Editing a nanobody against an SDR family oxidoreductase

The target is an SDR family NAD(P)-dependent oxidoreductase from Alphaproteobacteria: MAGRLAGRHILISGGGSGIGHATAMRCAEEGAVVTVVGRRLDCLKEVARLTRGHAIAADLTDEAQAFAAVNDAAALMGCLDGIINCVGNAEAAVLEDIDLARWDASLRTNLTSHYLVCRAALPHLRKTRAAAIVNVSALAGIRPGVSSAAYGAAKAGVIQFTKTLAAQLAPDIRVNCVCPGAVDTEMMDRFLAGKSASQQDAFLARYALRRLAIPLEIANLLLFLVSSEAQYITGSNYVCDGGRAYQ

The starting nanobody, numbered sequentially rather than by an antibody scheme: QVQLVESGGGLAQAGGSLRLSCAASGRTSLITDYAWFRQPPGKEREFVAAGDRSDGSTYYADSVKGRFTISRDNAKNTVYLQMNSLKPEDTAVYYCAAFVFDYATDMLIPLYWGQGTQVTVSS

Predicted complex (target, then binder):
Amino acid sequence: MAGRLAGRHILISGGGSGIGHATAMRCAEEGAVVTVVGRRLDCLKEVARLTRGHAIAADLTDEAQAFAAVNDAAALMGCLDGIINCVGNAEAAVLEDIDLARWDASLRTNLTSHYLVCRAALPHLRKTRAAAIVNVSALAGIRPGVSSAAYGAAKAGVIQFTKTLAAQLAPDIRVNCVCPGAVDTEMMDRFLAGKSASQQDAFLARYALRRLAIPLEIANLLLFLVSSEAQYITGSNYVCDGGRAYQ
Amino acid sequence: QVQLVESGGGLAQAGGSLRLSCAASGRTSLITDYAWFRQPPGKEREFVAAGDRSDGSTYYADSVKGRFTISRDNAKNTVYLQMNSLKPEDTAVYYCAAFVFDYATDMLIPLYWGQGTQVTVSS
Repeated sequence: MAGRLAGRHILISGGGSGIGHATAMRCAEEGAVVTVVGRRLDCLKEVARLTRGHAIAADLTDEAQAFAAVNDAAALMGCLDGIINCVGNAEAAVLEDIDLARWDASLRTNLTSHYLVCRAALPHLRKTRAAAIVNVSALAGIRPGVSSAAYGAAKAGVIQFTKTLAAQLAPDIRVNCVCPGAVDTEMMDRFLAGKSASQQDAFLARYALRRLAIPLEIANLLLFLVSSEAQYITGSNYVCDGGRAYQ
Repeated sequence: QVQLVESGGGLAQAGGSLRLSCAASGRTSLITDYAWFRQPPGKEREFVAAGDRSDGSTYYADSVKGRFTISRDNAKNTVYLQMNSLKPEDTAVYYCAAFVFDYATDMLIPLYWGQGTQVTVSS
């Protein structure tokens, strides 16, 4: 049996690494045809090879490139049933260090890119049954930290953009958002391993589940939300963070 | 603003050594960790080594542990990477990076990156 996404054609923005990479892998394992889009063609080609899918290099903050990439993805796959937007780039700064150009760049990467992909995809999604969009935000979109005000505003904007789009595109297209918590990386793993056992325990105690996520765990939620199993879910924002932020 | 400027890259023979330097200038008060990353030809940028400014701890990727040593000169605001027992697979562009640990999100967030310095290790 082919799986939960059999016959589905999914575009994944930011698909060359991290959550996007894991999501492409999981979707392909469940029978989807996938196209991964991002700036780094070499990373994307590896994902396309492993998934037997497609890779498109594009700067998704540029309107012409975003539209070309989405149209090419739809052509390569023959149709387009779903979008998973994983594009984002966290940054930290105090307000006085964010000039207008830096502010605009952060909004373009972390918010405008999601809008451009969705807008470009809309004609294609309308031609299919049960189309779905999933946008990836962050904890920075719902709580403060040292993340820049631009990044936090952009990620909060992704949440509200999702709700508005869900309302406007209902009942034909579902639109949902996920706020992942911290995901384990080699650097984070080594950083934590370098601390005392009591420091490690205190750090992990901040999570109800007592650990960081791996990319696969976020990918499983993204996969579910783009699948027919989530047919009654639209306009929702899911915090997937091991119980870090509920307090 | 902070600028990070790498130096010390170049050509080395397998088994040889190189020392990279990263000079930091500007407002560095937010920085909790200095790090080295590298991008091998045709591959993603990967973590190499880092040091936590607050407690002096250092940590390394498994691929370089025992061969590479990160150190700091706080008076000069400079971070070093001593690379010994070099292998051809160490060939990459090496980037200095500055990070902040965000306790609200539990993330090491990159603040600044250097422009990179090429290291080539011939067999």

All structures and binding effects here are model predictions, so experiments might show something different.

The first variant applied Asp52Ile/Phe99Ser to the starting design, the initial baseline. The binder's Asp52, in CDR2, formed a salt bridge with target Lys195, and Phe99, in CDR3, rested against target Met187. The variant was predicted to bind far more weakly than the baseline. It had no reliable binding pose. Losing either the charge pair or the hydrophobic ring could have been responsible.

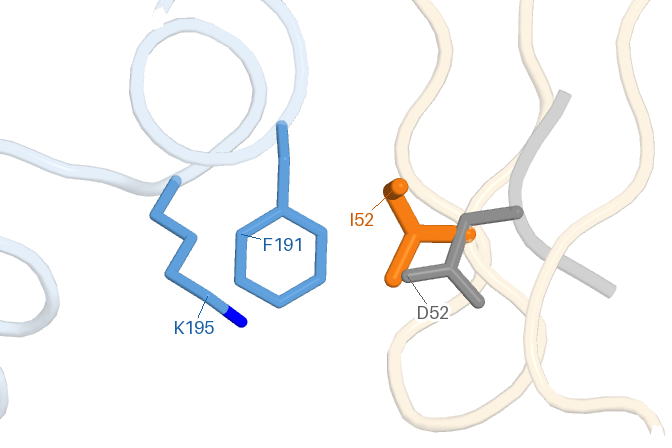
Asp52Ile near target Phe191 and Lys195, with the old side chain in gray, the new one in orange and target residues in blue. Here and below, any dashes link polar atoms that lie close in one sampled model; the text goes by what most predictions agree on, which may be fewer bonds.

Phe99Val/Asp102Tyr changed CDR3 at the Met187 contact and at Asp102, which lay against target Gly145 and Val146 and hydrogen-bonded to the Val146 backbone. The pair appeared highly unfavorable to predicted binding. The model could not place this variant with confidence. Valine has less reach than phenylalanine, and tyrosine may be too bulky for a site where aspartate fitted close to the backbone.

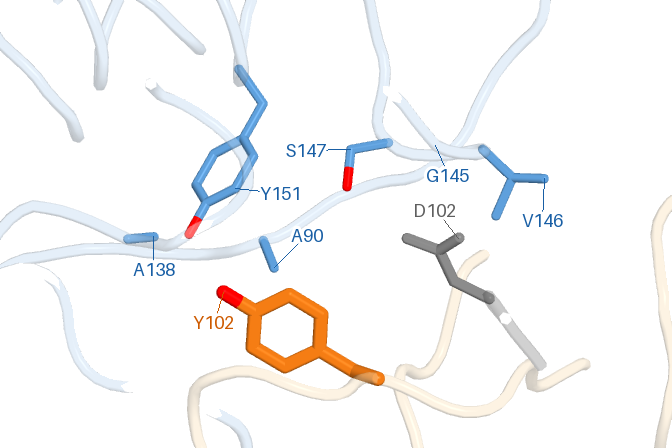
Asp102Tyr, superimposed on the baseline pose, near target Gly145, Val146, Ser147 and Tyr151.

Next came Tyr59Phe/Tyr103Trp. Tyr59, in CDR2, touched target Met187, Arg190 and Phe191, while Tyr103, in CDR3, hydrogen-bonded through its backbone to target Arg244. In computed binding, the baseline had a large advantage. The variant's position on the target was uncertain. A larger ring at 103 might have displaced the loop, but the lost hydroxyl at 59 could also have mattered.

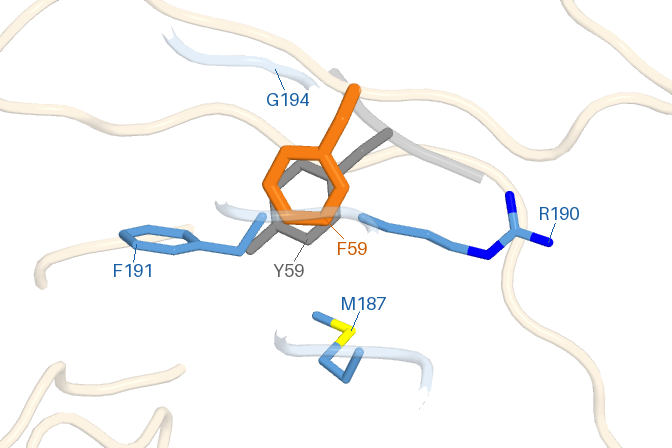
Tyr59Phe beside target Met187, Arg190, Phe191 and Gly194.

Arg27Trp/Tyr59Phe paired the same CDR2 edit with one in CDR1, where Arg27 formed a salt bridge with target Asp97. This variant was modelled as a much weaker binder than the baseline. Again no dependable pose emerged. Tryptophan cannot replace arginine's positive charge, although the recurrence of Tyr59Phe cast suspicion on that edit as well.

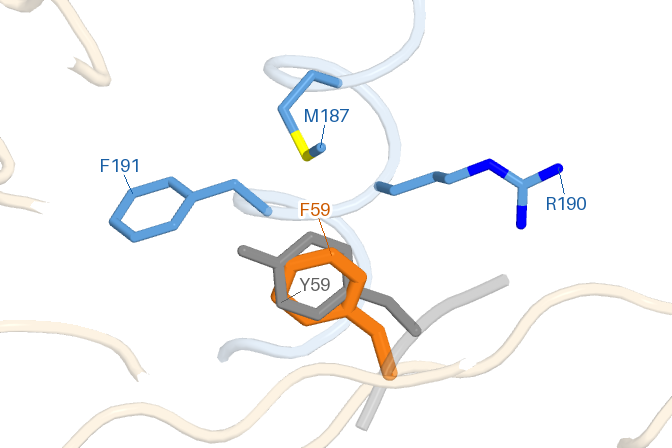
Tyr59Phe with target Met187, Arg190 and Phe191.

In Leu30Ile/Leu108Tyr, the CDR1 leucine had only grazed target Val94, whereas the CDR3 leucine nestled among target Met187, Met188 and Phe191. These edits proved strongly unfavorable in the prediction. No clear binding arrangement was found. Position 108 was the more likely cause, since a long, polar-tipped ring could crowd a hydrophobic site that accommodated leucine.

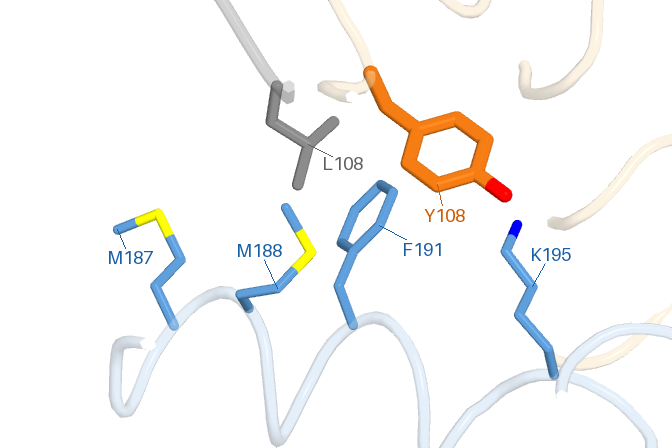
Leu108Tyr among target Met187, Met188, Phe191 and Lys195.

Ser57Asp was a lone edit to a CDR2 serine in light contact with target Lys195. Predicted binding favored the baseline by a wide margin. The variant did not settle into a credible pose. An acid near a lysine looks attractive, but the binder's Asp52 and Asp55 already paired with Lys195, so further negative charge may have brought more repulsion than attraction.

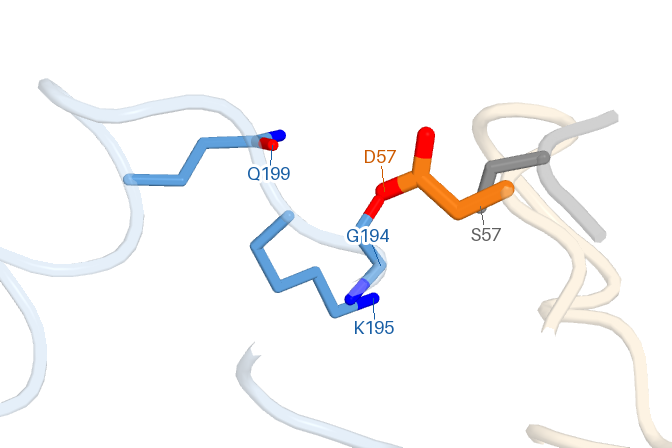
Ser57Asp near target Gly194, Lys195 and Gln199.

Asp106His replaced a well-connected CDR3 residue. Asp106 made salt bridges with target Arg206 and Arg244, hydrogen-bonded to Tyr207, and lay against both that tyrosine and Phe203. The variant was expected to bind much less tightly than the baseline. Its pose could not be established. Histidine offers the arginines no negative charge, and because this edit stood alone, it was good evidence that the site suited a small acid.

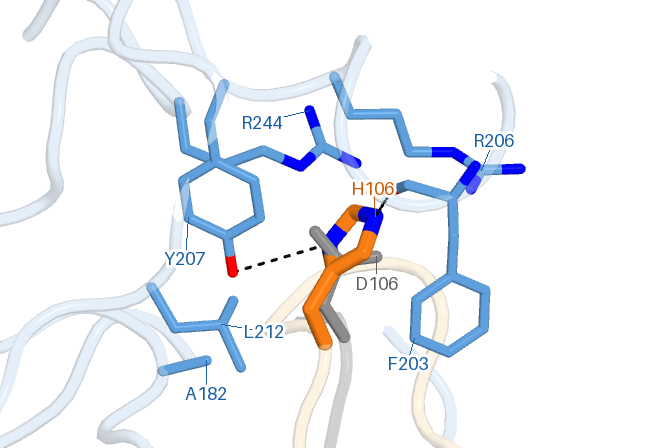
Asp106His surrounded by target Phe203, Arg206, Tyr207 and Arg244.

Tyr103Leu/Asp106Tyr altered the same aspartate, along with the tyrosine whose backbone bonded to target Arg244. The combination seemed very damaging to modelled binding. It too lacked a trustworthy pose. Removing the acid at 106 was a plausible explanation, as with histidine, leaving the effect of Leu103 unknown.

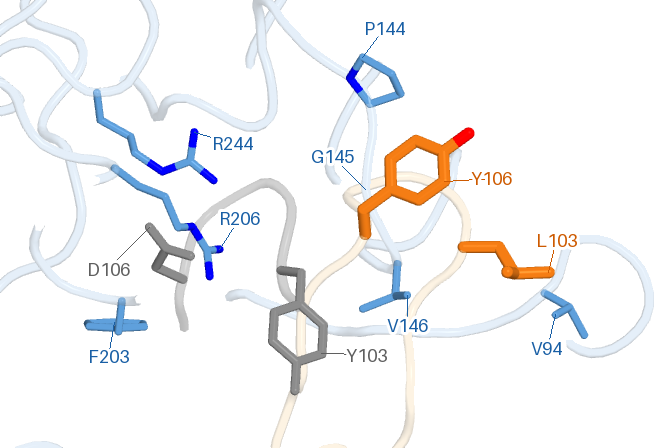
Tyr103Leu/Asp106Tyr, superimposed on the baseline pose, with target Val146, Phe203, Arg206 and Arg244.

Asp33Asn/Ala104Tyr involved a CDR1 aspartate that brushed target Phe191 and a CDR3 alanine whose backbone hydrogen-bonded to target Arg143. The predicted advantage went to the variant, which became the baseline. Asn33 still touched Phe191 only lightly, while Tyr104 gave up the hydrogen bond and lay against target Pro144 and Gly145. The gain could have come from that ring contact, from removing a charge beside hydrophobic Phe191, or from both.

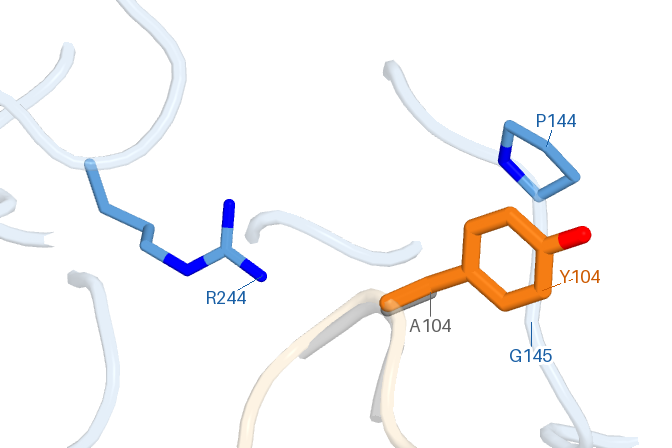
Ala104Tyr beside target Pro144, Gly145 and Arg244.

Leu30Ile/Asp55Glu/Tyr104Glu followed. Leu30 skimmed target Ala93 and Val94, Asp55 in CDR2 paired with target Lys195, and Tyr104 covered target Pro144 and Gly145. The variant was computed to bind far more weakly, so the baseline stayed. Ile30 behaved much like leucine, and Glu104 kept the tyrosine's contacts while adding a salt bridge and a backbone hydrogen bond to Arg143. However, Glu55 lost its hold on the target, and the binder's framework Glu44 came near the like-charged target Asp42. The longer acid at 55 may have been misaligned with Lys195, and a new salt bridge elsewhere did not guarantee a net gain.

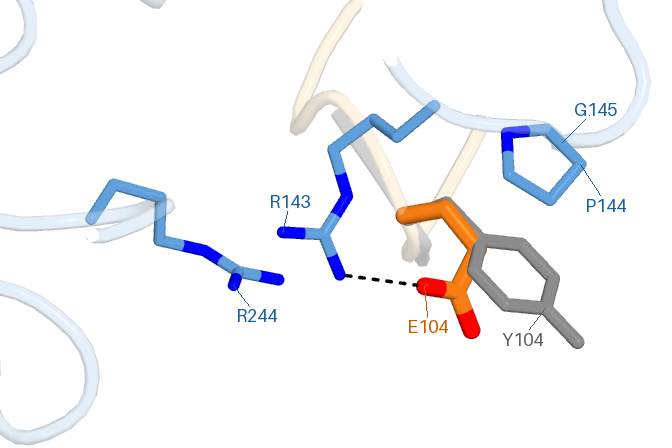
Tyr104Glu next to target Arg143, Pro144, Gly145 and Arg244.

Ala50Val/Val100Thr/Phe101Ser changed a CDR2 alanine at the edge of target Met187, a CDR3 valine against target Val146, and the neighboring phenylalanine, which touched target Met188, Phe191 and Phe203. Together the edits were predicted to be highly unfavorable. The model found no convincing placement. Serine at 101 probably left a hydrophobic pocket empty, though the other edits may have contributed.

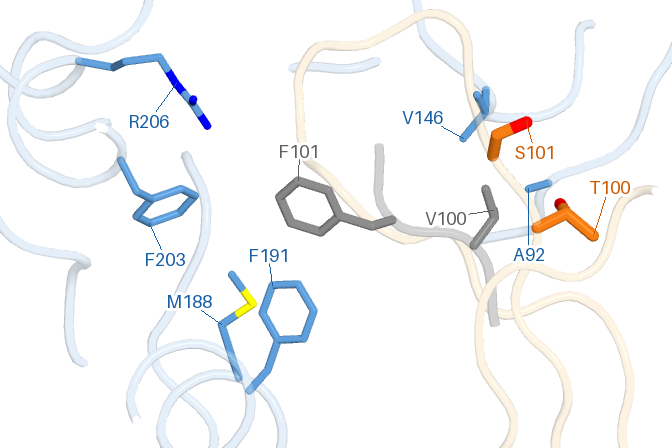
Val100Thr/Phe101Ser, superimposed on the baseline pose, near target Val146, Met188, Phe191 and Phe203.

Tyr104Gly/Leu111Tyr/Tyr112Asp lay entirely in CDR3. Tyr104 rested on target Pro144 and Gly145, Leu111 met target Ala92, and Tyr112 had no consistent partner. In modelled binding, the variant held a large advantage and became the new baseline. Gly104 restored the backbone hydrogen bond to Arg143, Tyr111 kept the Ala92 contact, and Asp112 stayed clear of the target. Elsewhere, the binder's Asn33 and Ala50 closed in on Phe191 and its Arg27 reached Val94, while a few contacts, including Tyr59 with Met187, disappeared. Glycine's flexibility may have let the loop seat better, but this variant could not divide the credit.

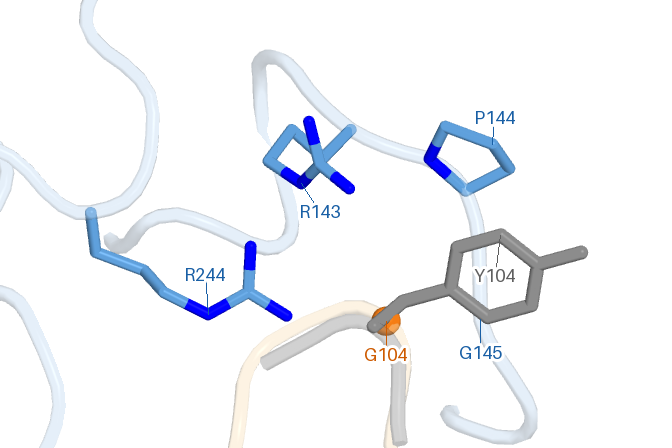
Tyr104Gly with target Arg143, Pro144, Gly145 and Arg244.

Arg27Lys/Leu30Gln returned to CDR1. Arg27 now touched target Val94 and formed salt bridges with Glu96 and Asp97, while Leu30 sat against target Ala93 and Val94. The variant was predicted to bind more weakly than the baseline and was set aside. Lys27 retained the bridge to Asp97 but not to Glu96, and Gln30 only brushed Val94. Arginine's broad charged group likely spanned the acids better, and polar glutamine was probably a poorer match for the nonpolar patch.

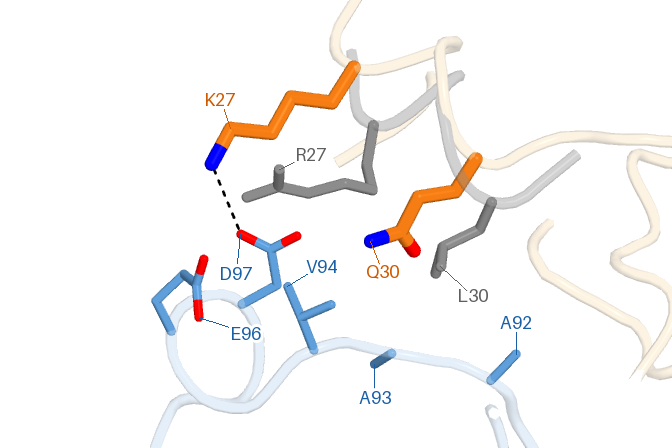
Arg27Lys/Leu30Gln facing target Ala92, Ala93, Val94, Glu96 and Asp97.

Phe101Trp enlarged a CDR3 ring that, in this baseline, contacted target Met188 and Phe203. The edit appeared favorable to predicted binding and was carried forward. Trp101 kept those partners and also reached Phe191 and Leu192. The binder's Asp55 gained a hydrogen bond to Gln199 and its Tyr103 met Phe203, although Asp106 fitted less closely against Arg244. As the only edit, tryptophan earned the credit, most likely by filling the hydrophobic pocket more completely.

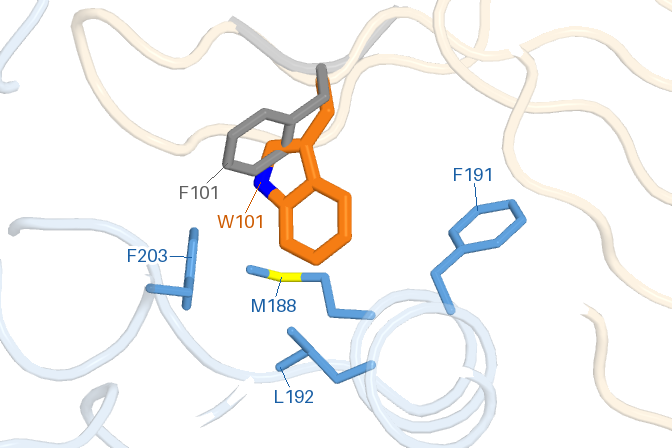
Phe101Trp among target Met188, Phe191, Leu192 and Phe203.

Arg27Tyr/Asp55His replaced the arginine paired with target Glu96 and Asp97 and the aspartate bonded to target Lys195 and Gln199. The computed comparison went heavily to the baseline. Tyr27 touched Val94 and Asp97 without forming salt bridges, and His55 made no lasting contact. Losing charge complementarity at both sites probably explained the drop.

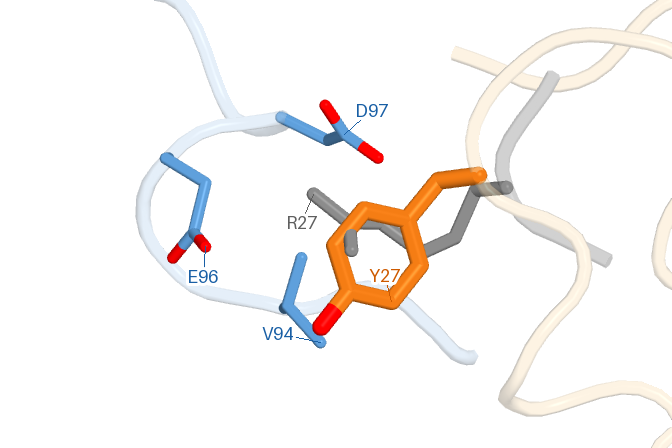
Arg27Tyr near target Val94, Glu96 and Asp97.

Leu108Phe changed only the CDR3 leucine lodged among target Met187, Met188 and Phe191. The variant was expected to bind much more weakly than the baseline. Phe108 touched the same residues, but the nanobody shifted, pulling its Asn33 and Ala50 off Phe191 and its Leu30 off Ala93. As suspected with tyrosine, this site seemed to lack room for a ring, even though it bordered the pocket that accepted Trp101.

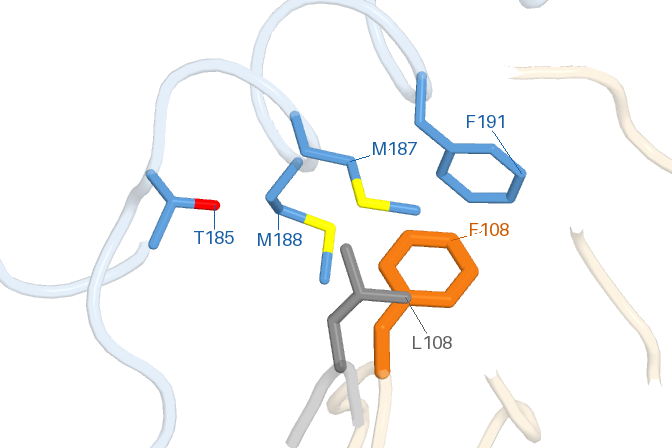
Leu108Phe beside target Thr185, Met187, Met188 and Phe191.

Trp101Phe/Gly104Ala put back the starting residues in place of the tryptophan in the target's hydrophobic pocket and the glycine bonded to target Arg143. The pair was strongly unfavorable to modelled binding, and the baseline was kept. Phe101 no longer reached Phe191 or Leu192, and Ala104 lost the hydrogen bond, making only faint contacts. The loss was larger than the earlier gain from tryptophan, suggesting that glycine also helped. Alanine had made that bond in the starting design, so its effect probably depended on the surrounding residues.

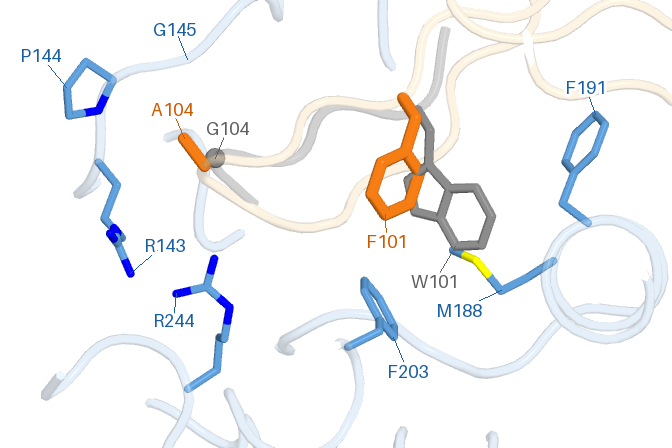
Trp101Phe/Gly104Ala with target Arg143, Pro144, Gly145, Met188, Phe191 and Phe203.

The best design overall carried Asp33Asn/Phe101Trp/Ala104Gly/Leu111Tyr/Tyr112Asp. It had a confidently modelled interface and was predicted to bind far better than the start.

Its sequence was: QVQLVESGGGLAQAGGSLRLSCAASGRTSLITNYAWFRQPPGKEREFVAAGDRSDGSTYYADSVKGRFTISRDNAKNTVYLQMNSLKPEDTAVYYCAAFVWDYGTDMLIPYDWGQGTQVTVSS

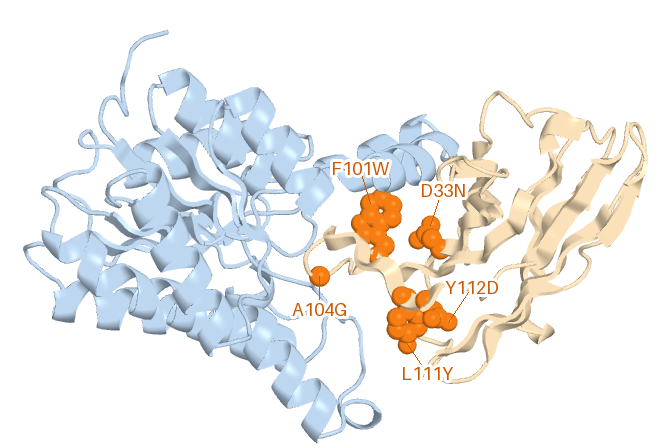
The final complex, with the target in pale blue, the binder in pale orange and side chains that differ from the start as orange spheres.

For this target, the predictions favored a binder that fills the hydrophobic surface of Met187, Met188, Phe191, Leu192 and Phe203 with carefully sized side chains: tryptophan at binder position 101 and leucine at 108. They also favored aspartate at 106 facing target Arg206, Arg244 and Tyr207. Support from combined edits, and therefore less certain, went to binder Asp52 and Asp55 at target Lys195, Arg27 at Glu96 and Asp97, Leu30 at Ala93 and Val94, and Asp102 and a flexible Gly104 along the target loop from Arg143 to Ser147. Phe99 and Tyr59 also appeared worth keeping, while Asn33, Tyr111 and Asp112 were never tested alone. The predictions argued against a ring at 108, an extra acid at 57, a small polar residue at 101, and any edit that gave up the established charge pairs.